Target, an mRNA interferase from Dubosiella newyorkensis: MNMGYNQGDIVWADFGPVRGHEQDGRRPALIISNHLLNQTGMYSVCPISTTTRRYPTYIELDGRTTTQGVIMADQNRTVNLARRNARKIEECPLDILEEVIRTIDELHAIL

Starting design, a 76-residue minibinder: MSRSEREAARGATENGLFEISTLFMKRFFREVLEGSLEELEEARRRFKRLFPFVPEEDVDIFFEGLRRIFEAAEAQ

Modelled complex:
């Protein structure tokens, strides 16, 4: 049985204080890394927030999920979820996941 | 890489929590997988220089995972 989390999972997790990060605390996050990284216990995630602020890098969840808010693609980070009391909530729709990953790639593209 | 991403990668750990820039992790992970199992000990030293805030237990877990990836590839 796979005890880990998968790309596209929306999970609850504890995000401890990190200087300058407004997304600290227990909150939902989208896993964007694939199984190659995930099997090491490290996961790349984007926090999800109910903030009313909108930047072009925020991707909105819609009525297909019970989780509400925006996925903050620019706030992605790689963490070890084992220390964060993580629990899977649901799976993100594939088109939204693809948009998040595309947005991250665009932010790092050489222009 | 932005200065903000570097600062987040070097952010203080509390209760063993840490965050690594996903861009830096992506580059590091790819570089390691393009190498070989024999190079893994050097990669571990490099990881610890890049991310000195990561607790040793978490470094062990991460590199155990990398070792398994190489071993699975050799078994094919």
């Amino acid at each position: 049985m796979n005890m880990g989390y998968n790309q596209g999972d929306i999970v609850w997790a504890d995000f401890g204080p990190v200087r300058g990060h407004e997304q600290d605390g227990r909150r939902p996050a989208l896993i964007i890394s694939n199984h190659l990284l995930n099997q090491t216990g490290m996961y790349s995630v984007c926090p999800i927030s109910t903030t009313t602020r909108r930047y072009p890098t925020y991707i909105e969840l819609d009525g297909r999920t019970t989780t509400q808010g925006v996925i903050m693609a620019d706030q992605n980070r790689t963490v070890n979820l084992a220390r964060r009391n993580a629990r899977k909530i649901e799976e993100c729709p594939l088109d939204i996941l693809e948009e998040v990953i595309r947005t991250i790639d665009e932010l790092h593209a050489i222009l | 890489m932005s200065r903000s991403e570097r600062e987040a990668a070097r952010g203080a750990t509390e209760n063993g929590l840490f965050e690594i820039s996903t861009l830096f992790m992506k580059r590091f992970f790819r570089e390691v997988l393009e190498g070989s199992l024999e190079e893994l000990e050097e990669a571990r030293r490099r990881f610890k220089r890049l991310f000195p805030f990561v607790p040793e237990e978490d470094v062990d877990i991460f590199f155990e995972g990398l070792r398994r990836i190489f071993e699975a590839a050799e078994a094919q």

The site combined a helical patch on the target (L36, L37, Q39, T40) with strand residues (M42 and R77 to N80) and the nearby R83 and R84. The binder laid its loop from L17 to I20 along the strand and the arginines, while its second and fourth helices covered the helical patch and reached toward either side. All the structures and changes in binding described here were predicted, not measured.

The first mutant combined F18Y and I61T. The binder's F18 had rested against the target's M42 and N80, with a backbone hydrogen bond to R84, while I61 only grazed T40. The predicted hold on the target became tighter. Y18 kept the old contacts and added a hydrogen bond to N80, T61 still grazed T40, and the binder's R68 gained a hydrogen bond to the target's Q39 backbone. A hydroxyl that finds a partner without sacrificing ring packing is a plausible explanation, though it was not tested alone. This became the parent sequence.

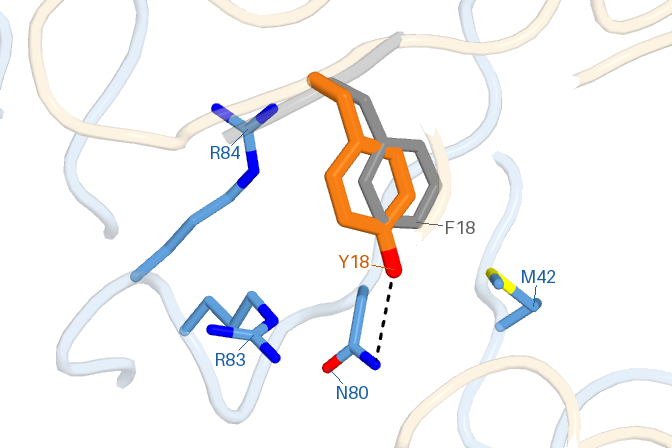
F18Y beside the target's M42, N80, R83 and R84, with the old side chain gray, the new one orange and target residues blue. Here and below, any dashes link polar atoms that lie close in one sampled model; a bond that most other predictions lack is treated as absent in the text.

Next came M1R, E14A and L66V. Neither M1 nor E14 had a steady partner, and L66 just brushed the target's T40. Relative to the parent sequence, this mutant was predicted to bind better. A14 now lightly touched the target's P17, V66 still brushed T40, and R1 stayed clear. Such faint contacts do not explain the gain, but all three mutations were carried forward.

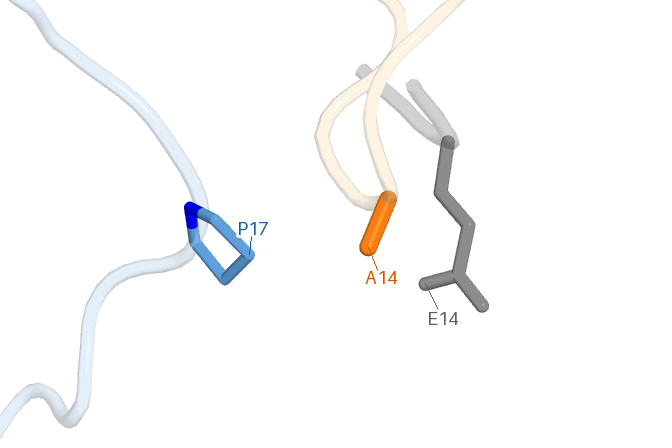
E14A near the target's P17, with the old binder laid onto the new pose.

I20K and T22A altered the end of the loop and the start of the second helix. I20 had lain against the target's M42 and T78, pairing backbone to backbone with T78, and T22 had hydrogen-bonded to N76 and T78 and touched R77. Set against the parent sequence, predicted binding was far inferior, and the binder could not be placed reliably. Lysine probably brought charge into a hydrophobic contact while alanine removed a well-used hydroxyl, and either could have been responsible.

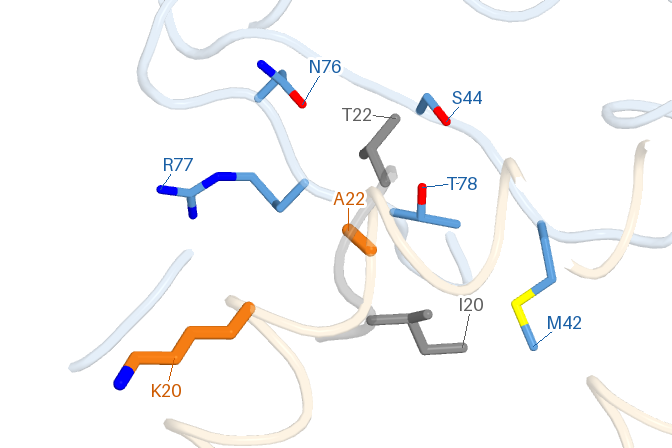
T22A and I20K laid onto the parent's pose, by the target's M42, N76, R77 and T78.

Another mutant carried N15L, M25F and F29M. N15 had no lasting contact, but M25 sat against the target's L37 and T78, and F29 against L36, L37 and T40. The modelled hold was much looser, with no dependable pose. Both contact positions stayed hydrophobic, which suggests that shape matters here, although N15L cannot be excluded.

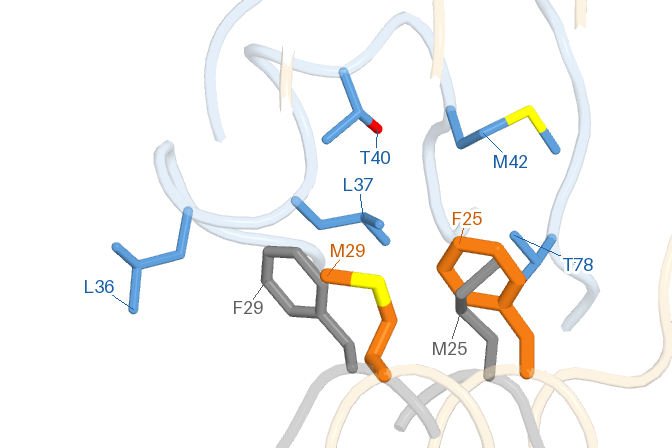
M25F and F29M with the target's L36, L37, T40, M42 and T78.

E19D was paired with T61V. E19 had formed a salt bridge with the target's R77, and T61 had grazed T40. The mutant was predicted to bind about as well as the parent sequence. D19 kept the bridge and added one to R84, V61 still grazed T40, and the binder's R10 no longer sat near the like-charged R77. A shorter acid apparently served, but these changes brought no net benefit, and the parent sequence was retained.

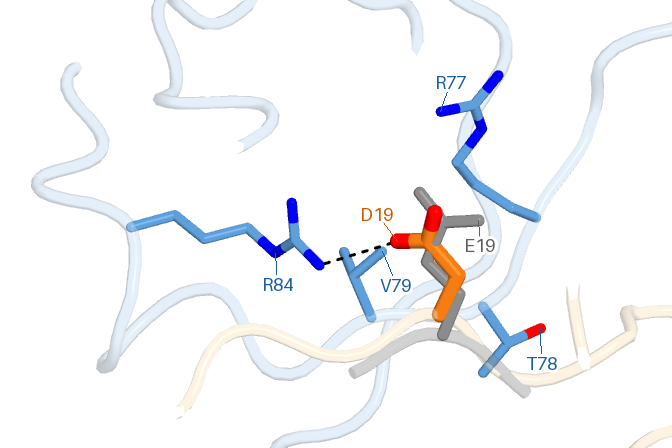
E19D among the target's R77, T78, V79 and R84.

F24E and R68Q replaced a phenylalanine with no steady target contact and the arginine that hydrogen-bonded to the target's Q39 backbone. Computed binding was superior to that of the parent sequence. E24 made no steady contact either, and Q68 only skimmed Q39. The binder's R10 again moved away from the target's R77, though that had brought no gain in the preceding mutant. A more negative binder may suit this arginine-rich site, but the contacts leave the cause open. Both mutations entered the parent sequence.

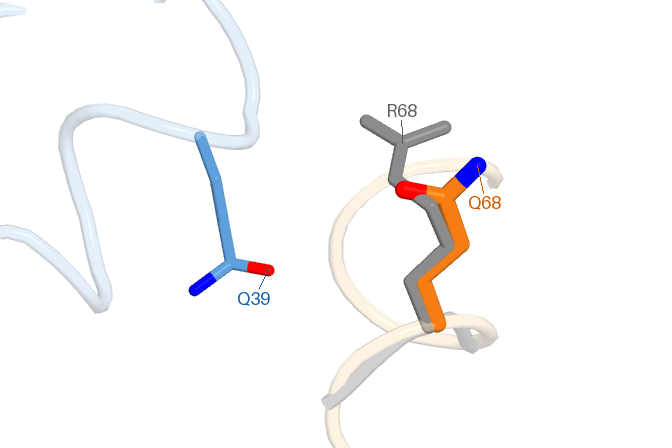
R68Q beside the target's Q39.

L17I and E19Q changed the leucine lying against the target's R83 and R84 and the glutamate bridged to R77. The predicted hold loosened greatly. I17 touched R84 but not R83, and Q19 offered R77 a hydrogen bond in place of the salt bridge. The binder's Y18 and E57 picked up contacts with R83, evidently without compensating. Since aspartate had been tolerated at 19, the lost charge is a likely cause, perhaps along with poorer packing at 17.

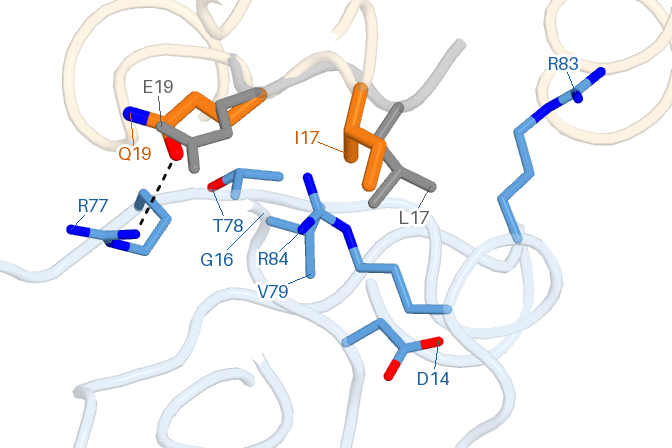
E19Q and L17I near the target's R77, V79, R83 and R84.

Y18Q came with L33I and V54L. Y18 had engaged the target's M42, N80 and R84, whereas L33 and V54 made only glancing contact with L36 and M42, respectively. This mutant was expected to bind far worse than the parent sequence. Q18 kept only the backbone hydrogen bond to R84, and I33 and L54 had no steady partners. The binder's L17 also lost R83, although E57 gained a salt bridge to it. Glutamine probably could not replace the ring's broad packing surface.

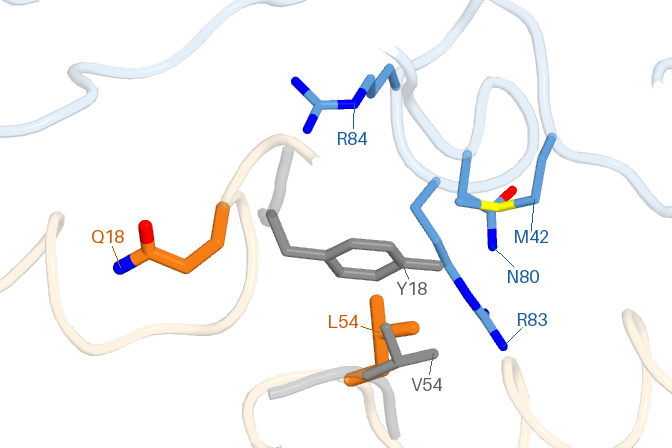
Y18Q and V54L with the target's M42, N80, R83 and R84.

Y18I, I20V and I69A reached across the interface. Y18 and I20 had shared the target's M42, extending to N80 and T78 respectively, while I69 leaned on L36 and Q39. Predicted binding was far inferior to the parent's, and no trustworthy pose emerged. Each replacement was smaller, so a cumulative loss of packing seems likely.

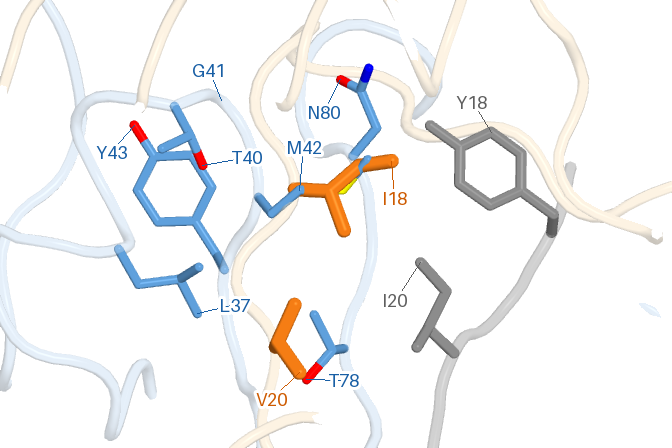
Y18I and I20V laid onto the parent's pose, near the target's M42, T78 and N80.

M25Q and L33F both lay in the binder's second helix, where M25 met the target's L37 and T78 and L33 just reached L36. The computed hold was far looser, and the binder's position was uncertain. A polar amide may suit L37 poorly, or the larger ring at 33 may have crowded its surroundings.

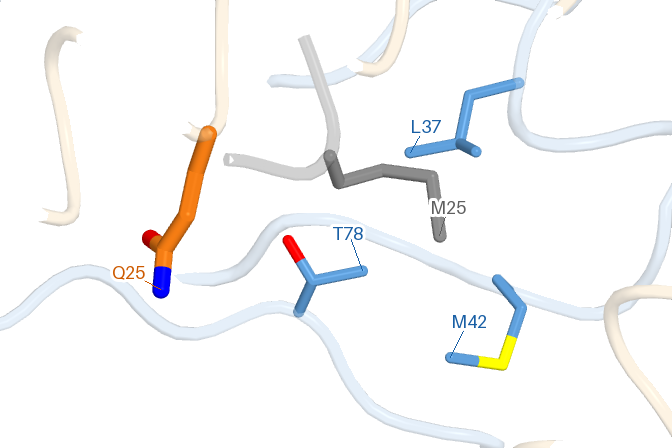
M25Q beside the target's L37, M42 and T78.

Y18R, F29I and E57D changed the tyrosine on the target's M42 and N80, the phenylalanine on L36, L37 and T40, and a glutamate at the fringe of R83. Relative to the parent sequence, much worse binding was predicted, without a credible pose. Both aromatic contacts had been replaced, and a positive charge introduced near the target's arginines, any of which might have hurt.

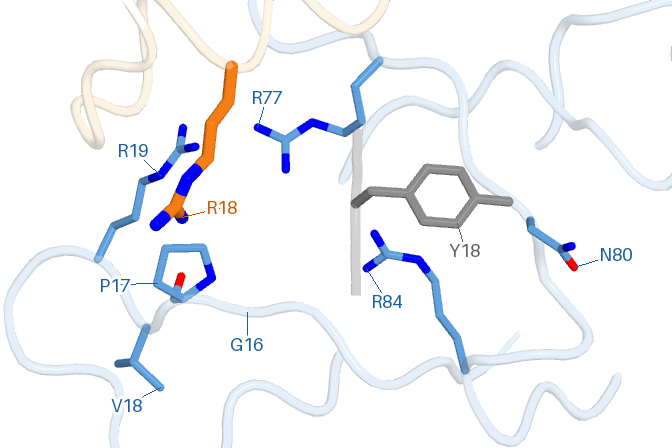
Y18R laid onto the parent's pose, near the target's R19, R77, N80 and R84.

E19Y and D58S replaced two acids. E19 had bridged to the target's R77, while D58 bridged to R83 and hydrogen-bonded to N80. Modelled binding fell far below the parent's, and the complex could not be confidently built. Neither replacement can form a salt bridge, so the target's arginines presumably lost their counter-charges.

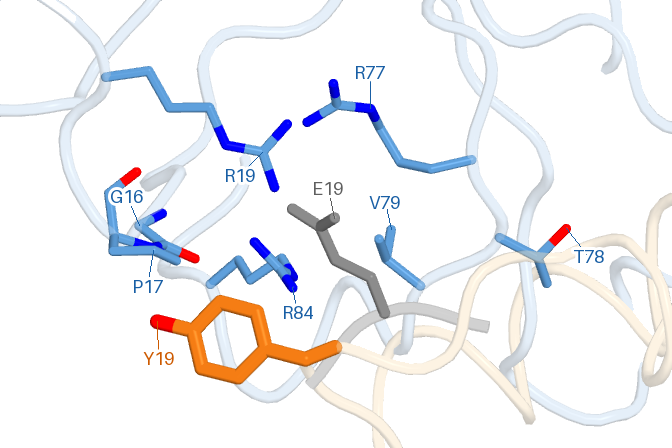
E19Y laid onto the parent's pose, by the target's R19, R77, V79 and R84.

The next mutant carried L17K, S21M and E57R. L17 had rested on the target's R83 and R84, with S21 grazing T78 and E57 grazing R83. Its predicted hold was much looser, and it found no convincing placement. New positive charges near R83 would be expected to repel it, though the bulkier methionine may also have contributed.

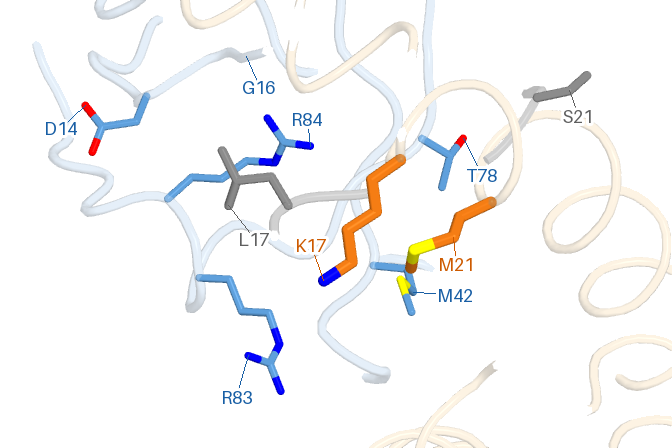
L17K and S21M laid onto the parent's pose, near the target's T78, R83 and R84.

F29Y, F62Y and I69Y put tyrosines along the helical face. F29 had covered the target's L36, L37 and T40, F62 had met T40 and M42, and I69 had met L36 and Q39. The mutant was predicted to bind far worse than the parent sequence, with its pose unresolved. Unlike at position 18, the hydroxyls may have been buried without partners, and the ring at 69 may have been too large.

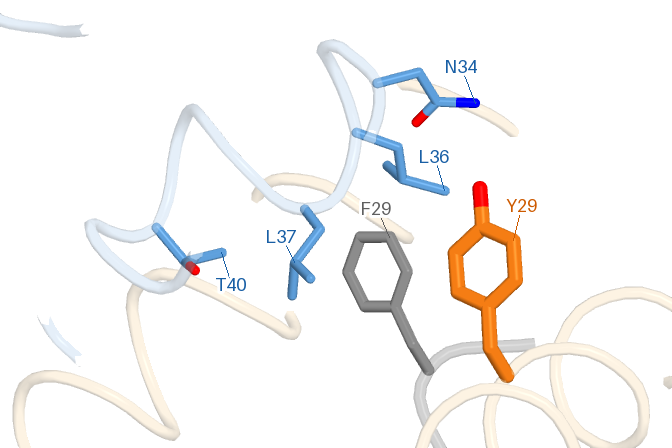
F29Y with the target's N34, L36, L37 and T40.

T13S and L17E altered the loop, where T13 touched the target's G16 and L17 lay on R83 and R84. Against the parent sequence, computed binding was inferior, though less drastically. S13 lost its contact, and E17 hydrogen-bonded to the G16 backbone and touched R84, but left R83 and formed no salt bridge. Leucine's packing against the arginines may be worth more than an opposite charge nearby, although T13S could share the cost.

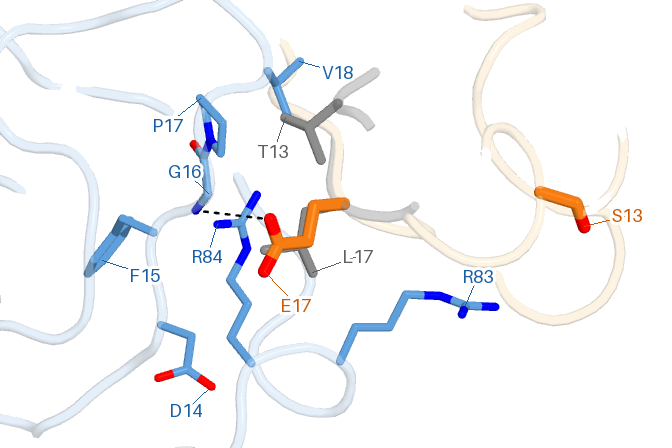
L17E and T13S near the target's G16, P17, R83 and R84.

E19K and I69V changed the partner of the target's R77 and the isoleucine against L36 and Q39. The modelled hold loosened sharply, leaving no reliable pose. Reversing the charge opposite R77 seems a likelier cause than trimming one carbon at 69, but the two were not separated.

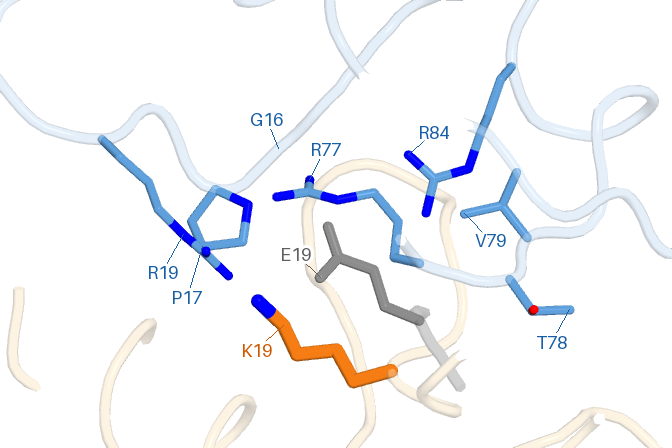
E19K laid onto the parent's pose, by the target's R19, R77, V79 and R84.

E19K was also combined with T22V and V54A. Besides E19's bridge to the target's R77, these positions had supplied T22's hydrogen bonds to N76, T78 and the R77–T78 backbone, and V54's light touch on M42. Binding was predicted to be far worse than the parent's, and the binder's placement was doubtful. Valine keeps threonine's shape but lacks its hydroxyl, a plausible cost, though the charge reversal might have been enough by itself.

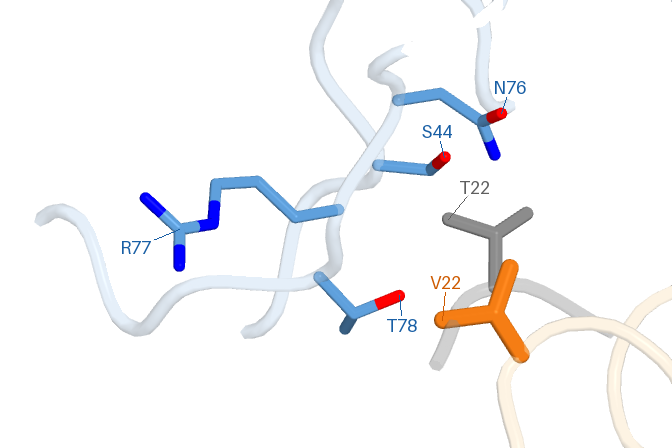
T22V with the target's S44, N76, R77 and T78.

The best design was therefore the parent sequence established by the sixth mutant, carrying M1R, E14A, F18Y, F24E, I61T, L66V and R68Q. It had a confidently modelled interface and was predicted to bind far better than the starting design.

Final design: RSRSEREAARGATANGLYEISTLEMKRFFREVLEGSLEELEEARRRFKRLFPFVPEEDVDTFFEGVRQIFEAAEAQ

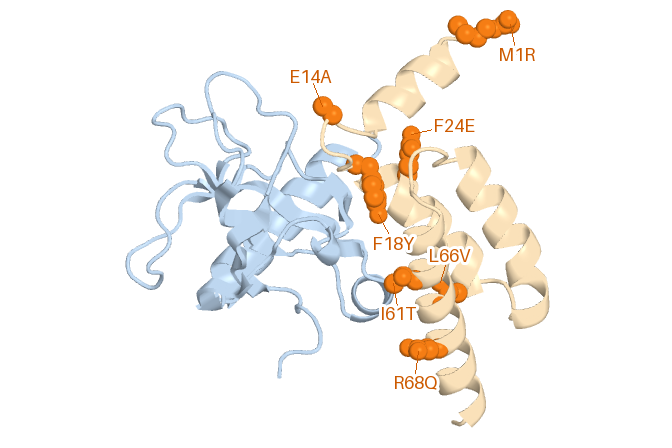
The whole final complex, with the target pale blue, the binder pale orange and side chains that differ from the start as orange spheres.

Along the target's strand and arginines, the predictions favored leucine at binder position 17 against R83 and R84, tyrosine at 18 over M42 and N80, and an acid of either length at 19 facing R77. They also favored keeping I20 against M42 and T78, the T22 hydroxyl by N76 and T78, and D58 by N80 and R83. Over L36, L37, Q39, T40 and M42, they favored the original hydrophobic set of M25, F29, F62 and I69. Because mutations always came in groups, these preferences remain inferences.

Designs fared worse in the predictions when they brought positive charge toward the target's arginines, neutralized the acids facing them, gave up the ring at 18, or made the hydrophobic contacts smaller, bulkier or more polar. Apart from F18Y, the retained mutations all lay at the rim of the interface or away from it, which is where this target appeared to leave the most room for change.